# Swaps in a nanobody designed against a RidA family protein

The target is a RidA family protein from Alphaproteobacteria: MHRKIRPAELRTNPNYSHGIEVAPGNRFLAVAGQTGQRPDGSVPDGIAAQADLAWANVLTVLRETGMGPEHIVHYTSYIVSGVDTGPYDEARLRHLGAARPASTKIIVAGLARPELLCEVQAFAAAPVGTEEPVV

The starting nanobody, numbered sequentially along its chain: EVQLVESGGGLVQAGGSLRLFCAASGFLLIYFDVAWLRQAPGKRREWVALISIKGRALYADSVKDRFTISRDNAKNTVSLQMNSLKPEDTAIYFCARLAKFRANLWGQGTQVTVSS

Computed backbone of the complex, before any changes:
């Protein structure tokens, strides 16, 4: 587990850490911005479905490198102006589970395609050499 | 906080059945392949069964047709139904979260003892 940084001088927020400290001996993963796109490029209707898929896509990238949501150091949420952020927040917390990375949430005018309602970029880190083969 | 916890182990007579459960907390199990492994006294830990995120199961030859692995994503669990148990199935059984056939999270294990 990376060290969660929550200074007493700052406002307490249960949904994120103010910082995450990564010690030496970790490998880094940059997760490109994930949107609510399926592999064929199609996009489901509405923020709830798109947020669920965007976070599932983040977890898919983490899994390719032997990581889980507990390895996320920082993520940035981009939500299109006028979209109800509640369903996005629910999907985010569900996929994070107990993980509380550092976090930025930004309201934007739009994303690369007009049907996209949210996007998540993330940075993760995990100790080198801690995985074990099972077969 | 992020953990796997096995349950359902115990003592059973040969020919009997047990059902093991692996419960995940702190993350969603639906996004990970899961394996059951076992370790008998004095032996190396060996693979028993694996279930993919899509629900496809794979079994070691020694347990094929006797054991069934399944996932319940709504309950955030994976289970192992073990039928026609033999004394050689006696072991500590572990569940593991996988990426690309490599474990990155282990449970503490549950003992299964099959008496003759």
């Amino acid at each position: 587990m990376h060290r969660k940084i929550r200074p007493a001088e700052l406002r307490t927020n249960p949904n994120y850490s103010h910082g995450i400290e990564v010690a030496p001996g970790n490998r880094f993963l940059a997760v490109a911005g994930q949107t609510g796109q399926r592999p064929d490029g199609s996009v489901p209707d509405g923020i709830a479905a798109q947020a669920d898929l965007a976070w599932a896509n983040v977890l898919t990238v983490l899994r390719e490198t032997g990581m889980g949501p507990e390895h996320i150091v920082h993520y940035t949420s981009y939500i299109v102006s006028g979209v109800d952020t509640g369903p996005y927040d629910e999907a985010r917390l569900r996929h994070l589970g107990a993980a509380r990375p550092a976090s930025t949430k930004i309201i934007v005018a739009g994303l690369a395609r007009p049907e996209l309602l949210c996007e998540v970029q993330a940075f993760a880190a995990a100790p080198v050499g801690t995985e074990e083969p099972v077969v | 906080e992020v953990q796997l916890v096995e349950s359902g182990g115990g003592l059973v007579q040969a020919g009997g059945s047990l059902r093991l459960f692996c419960a995940a907390s702190g993350f969603l199990l639906i996004y990970f392949d899961v394996a059951w492994l076992r370790q008998a006294p004095g032996k190396r830990r060996e693979w028993v069964a694996l279930i993919s995120i899509k629900g496809r199961a794979l079994y070691a030859d020694s347990v094929k047709d006797r054991f069934t692995i399944s996932r319940d994503n709504a309950k955030n669990t994976v289970s192992l139904q073990m039928n026609s148990l033999k004394p050689e199935d006696t072991a500590i059984y572990f569940c593991a979260r996988l990426a690309k056939f490599r474990a990155n999270l282990w449970g503490q294990g549950t003992q299964v003892t099959v008496s003759s």

All structures and binding changes here are computed by a model that scores predicted interfaces, and none is measured.

## Trial 1: Y31->E/A103->Y

Y31->E/A103->Y is predicted to weaken binding greatly relative to the starting design, which remains the parent. In the parent, Y31 of CDR1 lies against the target's helical residues A56, L59 and H95, with hydrogen bonds to H95 and R63. A103 of CDR3 pairs its backbone with the target's E132. The variant has no reliable pose. Glutamate may suit the largely nonpolar site at 31 poorly, but either swap could be responsible.

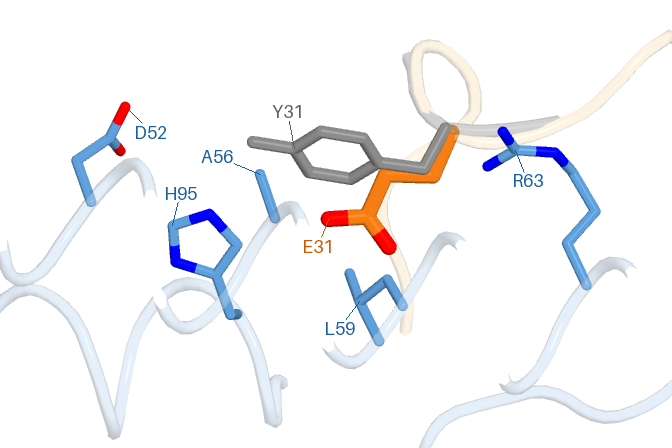
Y31->E laid onto the parent's pose, with the old side chain gray, the new one orange and target residues D52, A56, L59, R63 and H95 blue. Throughout, dashed lines are the polar contacts of just the one model drawn; only those that persist from model to model count as bonds in the text.

## Trial 2: Y31->F/A35->P

With Y31->F/A35->P, computed binding goes up, and the variant becomes the parent. F31 lacks the hydroxyl and the hydrogen bond to the target's H95, yet its ring touches L59, R94 and H95, and its backbone still bonds to R63. The ring thus seems more important than the hydroxyl. At the end of CDR1, P35 grazes the target's V134, whereas alanine made no lasting contact. Both swaps may contribute.

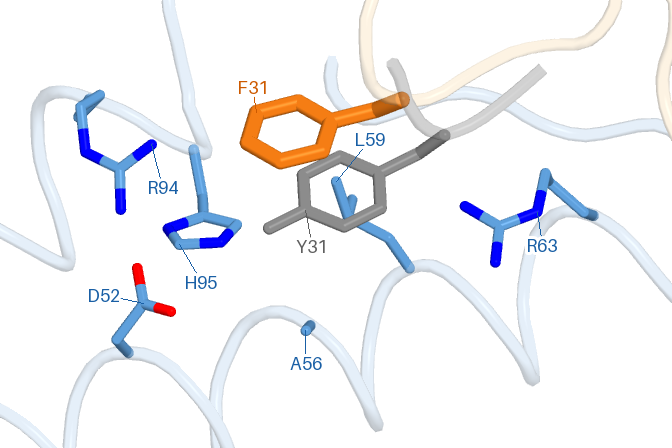
Y31->F with target residues D52, A56, L59, R63, R94 and H95.

## Trial 3: I53->T/F101->W

The I53->T/F101->W variant is inferior by the score and is dropped. In CDR2, I53 rests against the target's R63, a contact the smaller threonine does not hold here. In CDR3, W101 forms a backbone hydrogen bond with the target's V134, where phenylalanine only brushed E132, P133 and V134. The lost contact may outweigh the new bond.

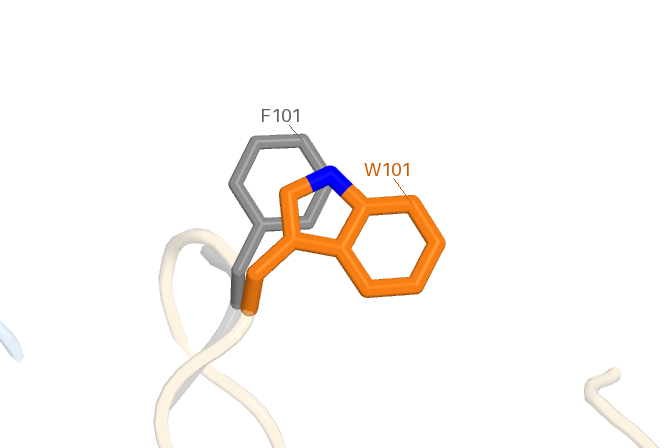
F101->W, with no target residue near enough to be drawn.

## Trial 4: I53->T/A99->S

I53->T/A99->S is predicted to be severely damaging, so the parent stands. The parent's I53 and its CDR3 residue A99 both touch the target's R63, and A99 also meets G66. Both replacements add a hydroxyl in this area, but the variant cannot be placed with confidence, leaving no contacts to explain the result.

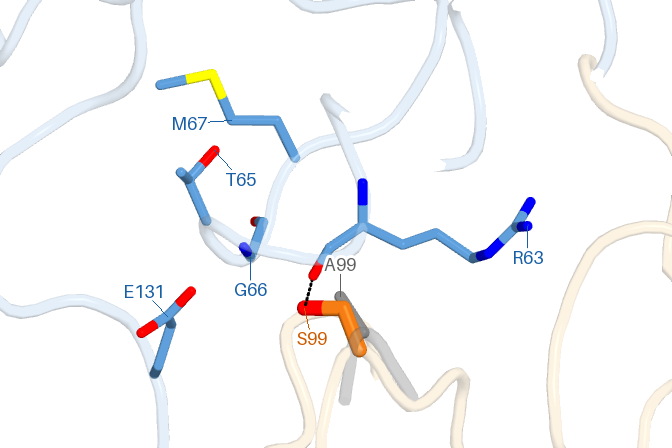
A99->S with target residues R63, T65, G66, M67 and E131.

## Trial 5: I53->T/L98->A

The modelled interaction gets much stronger with I53->T/L98->A, and both swaps are carried forward. This time T53 keeps the contact with the target's R63. Shortening the binder's CDR3 residue 98 gives up a contact with the target's V134 for a light touch on R63.

Elsewhere, the binder's F27, F31 and W47 gain contacts with the target's P69, A56 and V135, respectively. F31 loses its backbone bond to R63, F32 leaves P69, and the binder's A99 leaves G66. Removing the leucine may let the surfaces settle differently, particularly since I53->T also appeared in two poorer variants, though this trial does not separate the swaps.

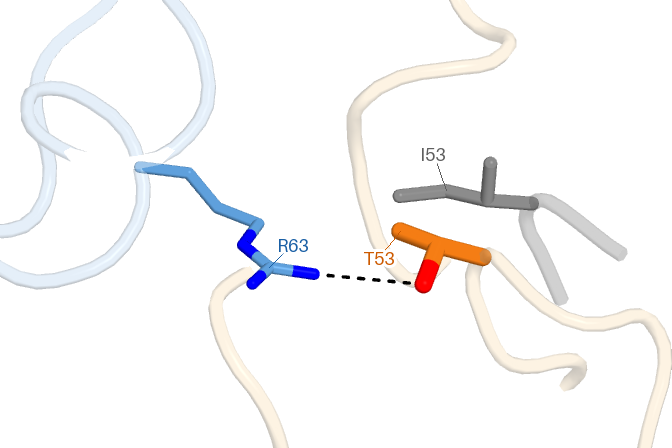
I53->T with the target's R63.

## Trial 6: F31->A/R102->Y

Computed binding goes down sharply with F31->A/R102->Y, and neither swap is kept. Alanine removes the ring that covered the target's A56, L59 and H95. Tyrosine removes the CDR3 charge that formed a salt bridge with the target's E131. No dependable pose emerges, and either loss could account for that.

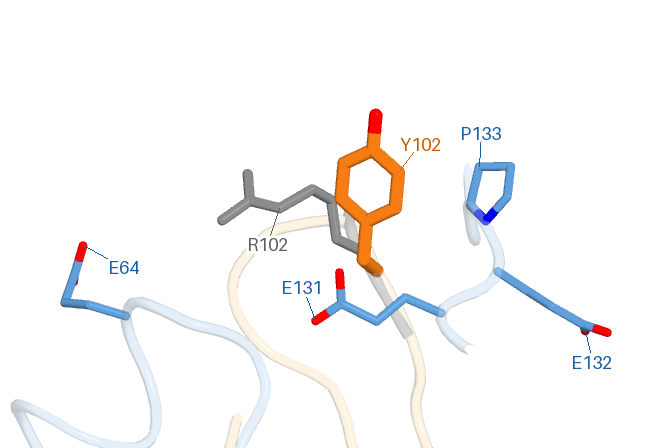
R102->Y with target residues E64, E131, E132 and P133.

## Trial 7: G26->Y

G26->Y alone is far inferior by the score and is set aside. This CDR1 position keeps its backbone hydrogen bond with the target's loop residue A98, and the new ring adds contact with the same residue. The binder's F31 and F32 also recover their contacts with the target's R63 and P69. These gains do not explain the drop. Glycine may allow a backbone shape or close approach that a large side chain disfavors.

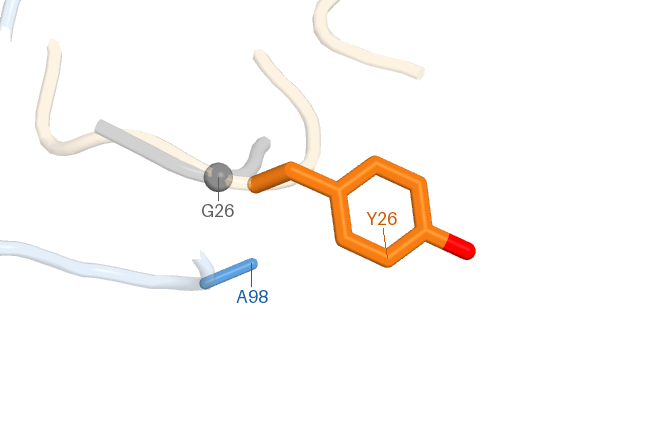
G26->Y with the target's A98.

## Trial 8: F27->I/F32->W/F101->L

F27->I/F32->W/F101->L is predicted to weaken binding substantially, and the parent is retained. In CDR1, I27 still meets the target's P69, while W32 adds M67 to the R63 and G68 that phenylalanine touched. L101 keeps its backbone bond and contact with the target's V134 but no longer reaches V135.

The binder also loses its F31, T53 and W106 contacts with the target's A56, R63 and V134, despite gains that include a salt bridge from K100 to the target's E64. Reshaping three aromatic positions may disturb the overall fit.

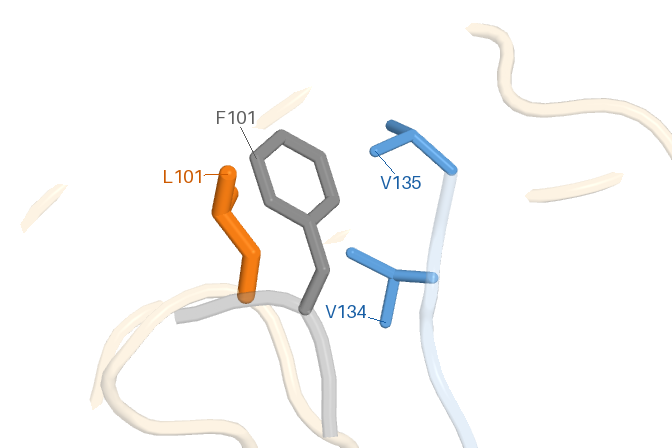
F101->L with target residues V134 and V135.

## Trial 9: G26->K/R102->K

The modelled interaction gets much weaker with G26->K/R102->K, which is discarded. Like tyrosine, K26 keeps the backbone bond to the target's A98 and adds contact there, but the neighboring F27 loses the target's P69. K102 still touches the target's E131 without forming the salt bridge. Arginine's longer reach and broad guanidinium group may matter beyond its charge, although losing G26 could explain the decline by itself.

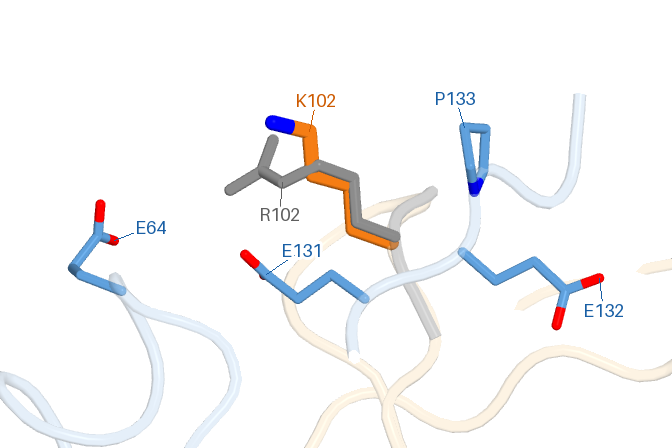
R102->K with target residues E64, E131, E132 and P133.

## Trial 10: D33->G/T53->I

D33->G/T53->I is predicted to be highly damaging, leaving the parent unchanged. D33 of CDR1 makes slight contact with the target's R63, which glycine loses. I53 touches R63 much as threonine did. Several contacts appear elsewhere, including the binder's K100 salt bridge with the target's E64, so the contacts explain little. Removing a negative charge near R63, or making CDR1 more flexible, may be costly.

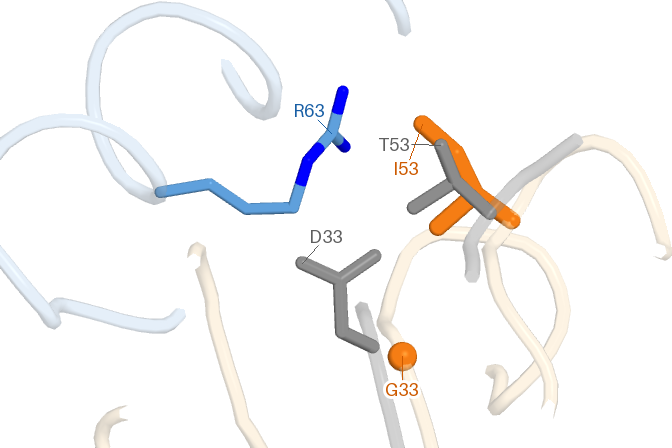
D33->G/T53->I with the target's R63.

## Trial 11: A99->S

On its own, A99->S is predicted to be advantageous, and it joins the parent. Serine keeps alanine's contact with the target's R63 and adds a hydrogen bond to that residue's backbone. The binder's F31 also regains its backbone bond to R63. A small hydroxyl-bearing side chain seems well suited here.

The benefit depends on context. This design differs from the much poorer variant of trial 4 only in having alanine rather than leucine at binder position 98, so the smaller residue matters, at least alongside T53 and S99.

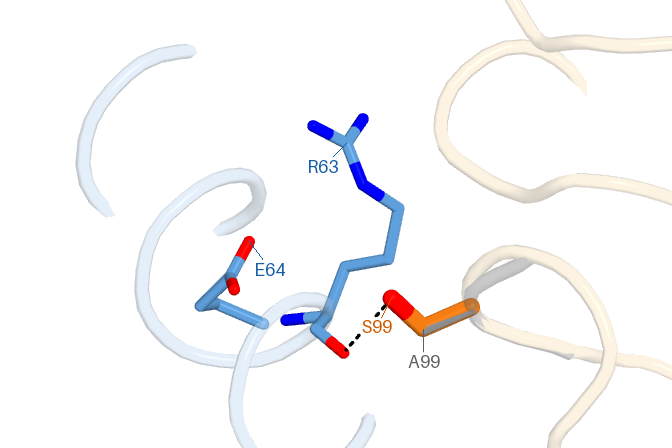
A99->S with target residues R63 and E64.

## Trial 12: T53->I/K54->G/F101->G

For T53->I/K54->G/F101->G, computed binding goes down, and the swaps are not adopted. I53 still touches the target's R63, and CDR2 position 54 makes no persistent contact as either residue. G101 preserves the backbone bond with the target's V134 but has no side chain to cover V134 and V135. The binder's F31 also loses the target's A56, while R102 and N104 gain interactions with P133 and G66. Reduced cover of the two valines is a plausible cause, though it is not isolated.

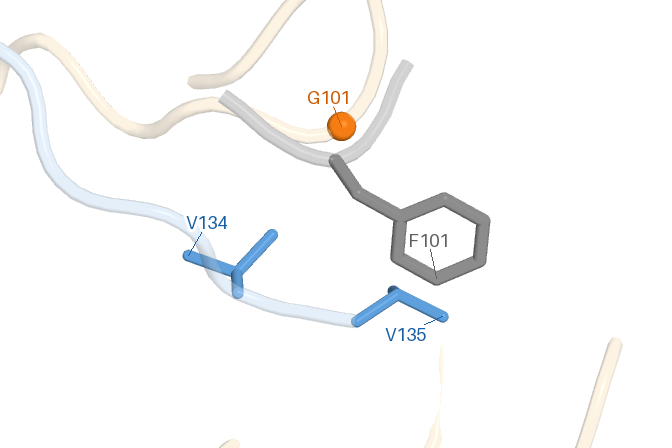
F101->G with target residues V134 and V135.

## Trial 13: G26->L/S99->K

By the score, G26->L/S99->K is greatly inferior, and the parent stays. The model finds no convincing pose. Leucine again puts bulk where glycine bonded to the target's A98. Lysine replaces the serine that bonded to the target's R63 with a long, positive side chain beside that arginine. Crowding at either site or charge repulsion could be responsible.

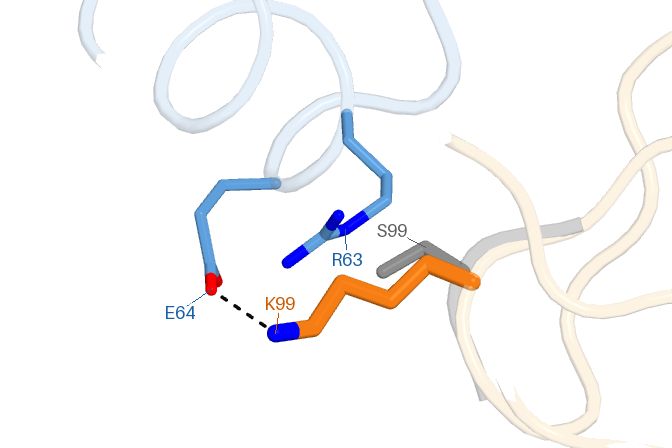
S99->K with target residues R63 and E64.

## Trial 14: R102->T/N104->L

R102->T/N104->L is predicted to weaken binding markedly and is not carried forward. T102 touches the target's E131 and E132 but cannot form a salt bridge. Further along CDR3, L104 extends asparagine's contact with the target's G66 to T130 and E131. The framework residue W47 loses the target's V134 and V135, and F31 loses A56. Less polar side chains seem a poor match for this acidic stretch and may shift the target's C-terminal tail.

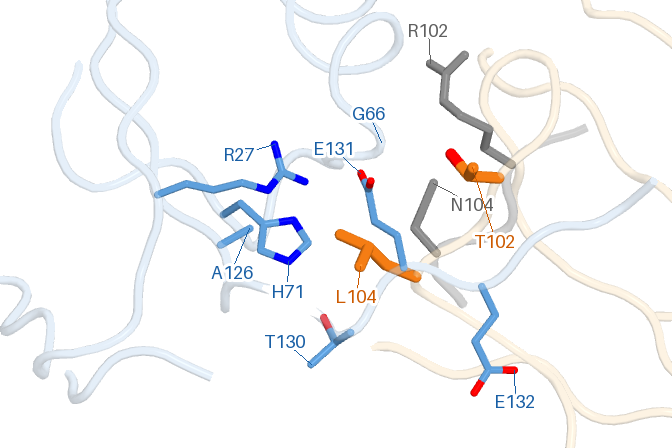
R102->T/N104->L with target residues R27, G66, H71, A126, T130, E131 and E132.

## Trial 15: I30->D/K100->N/F101->W

The modelled interaction gets stronger with I30->D/K100->N/F101->W, giving a new parent. CDR1 position 30 has no stable target contact before or after. N100 hydrogen-bonds to the target's E64, which lysine only skimmed. W101 keeps phenylalanine's backbone bond with the target's V134 and its contacts with both valines.

The binder's R102 gains a hydrogen bond to the backbone of the target's E131, while F31 loses its bond to R63 and W106 leaves V134. The new polar interactions may explain the gain, but no swap can be credited alone. Tryptophan at 101, part of the poorer variant in trial 3, is at least tolerated here.

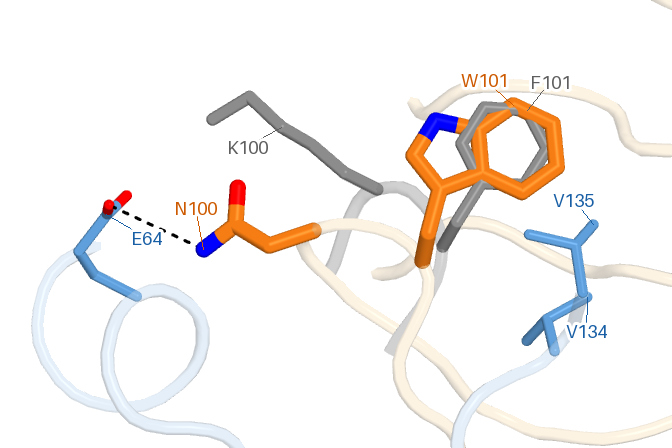
K100->N/F101->W with target residues E64, V134 and V135.

## Trial 16: F32->M/P35->H

F32->M/P35->H is predicted to be damaging and is left out. Phenylalanine sits against the target's R63 and G68, whereas methionine makes only faint contact with R63, M67, G68 and P69. H35 touches the target's V134 as proline did. A flexible chain may fill the site at 32 less well than a flat ring, though losing proline's rigidity could also matter.

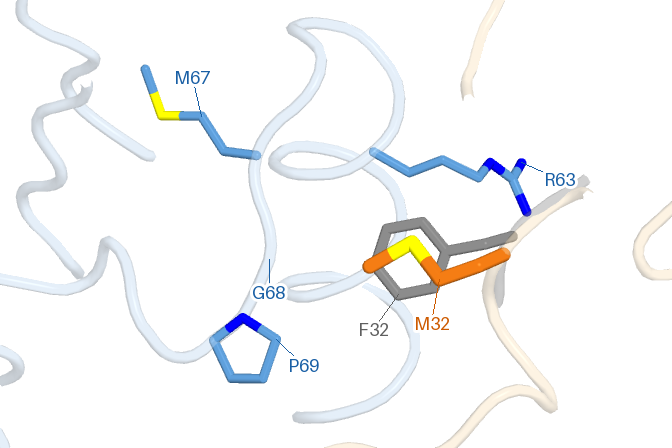
F32->M with target residues R63, M67, G68 and P69.

## Trial 17: F32->D/R97->V

Computed binding goes down steeply with F32->D/R97->V, and the parent is kept. Aspartate removes the ring lying against the target's R63 and G68, and valine removes the CDR3 salt bridge with the target's E70. The variant has no trustworthy pose. Together the swaps make the binder more negative near E70, which may add repulsion to the lost contacts.

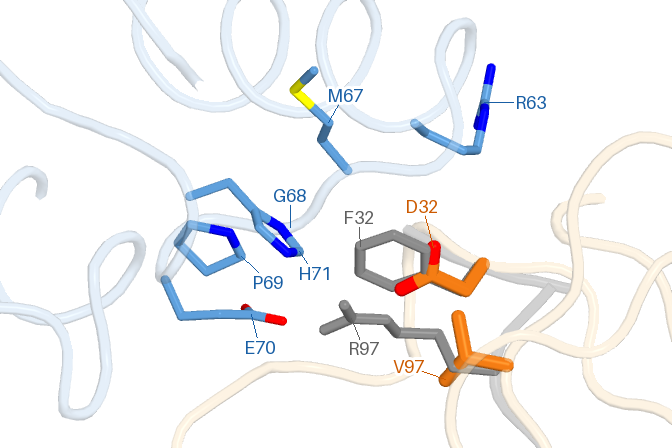
F32->D/R97->V laid onto the parent's pose, with target residues R63, M67, G68, P69, E70 and H71.

## The final design

The best design comes from trial 15 and carries I30->D/Y31->F/A35->P/I53->T/L98->A/A99->S/K100->N/F101->W. Its interface is modelled with confidence, and its predicted binding is much stronger than that of the starting design.

Final sequence: EVQLVESGGGLVQAGGSLRLFCAASGFLLDFFDVPWLRQAPGKRREWVALISTKGRALYADSVKDRFTISRDNAKNTVSLQMNSLKPEDTAIYFCARASNWRANLWGQGTQVTVSS

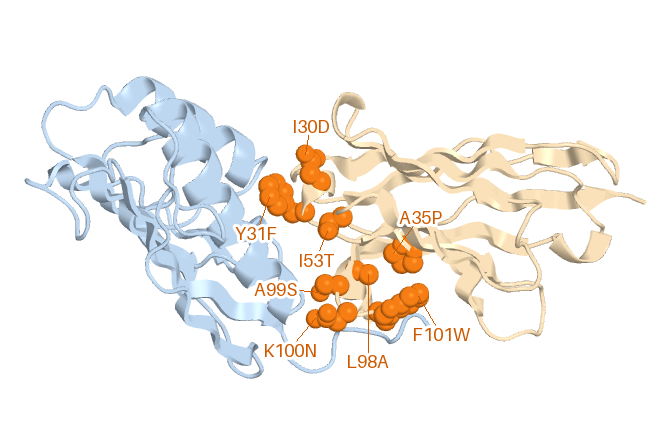
The final complex, with the target pale blue, the binder pale orange and side chains that differ from the start shown as orange spheres.

## What the predictions favor against this target

On the target's helices and adjoining loop, the predictions favor aromatic residues in CDR1: F31 against A56, L59 and H95, and F32 against R63 and G68. Around the target's R63 and E64, they favor compact binder side chains, with T53 in contact, S99 and N100 forming hydrogen bonds, and alanine at 98 apparently leaving room.

The target's acidic residues are met by the binder's arginines, R97 at E70, R102 at E131 and framework R45 at E132. The target's terminal valines are covered by the binder's P35, L37, W47 and a large aromatic at 101, while binder residues 101 and 103 pair their backbones with the tail.

The predictions argue against bulk in place of the binder's G26, loss of the ring at 31, 32 or 101, and replacement of R97 or R102, even by lysine at 102. Of these, only position 26 was tested alone, so the others are less certain. Extra contacts do not reliably improve computed binding, and a swap that fares poorly beside one neighbor can be favorable beside another.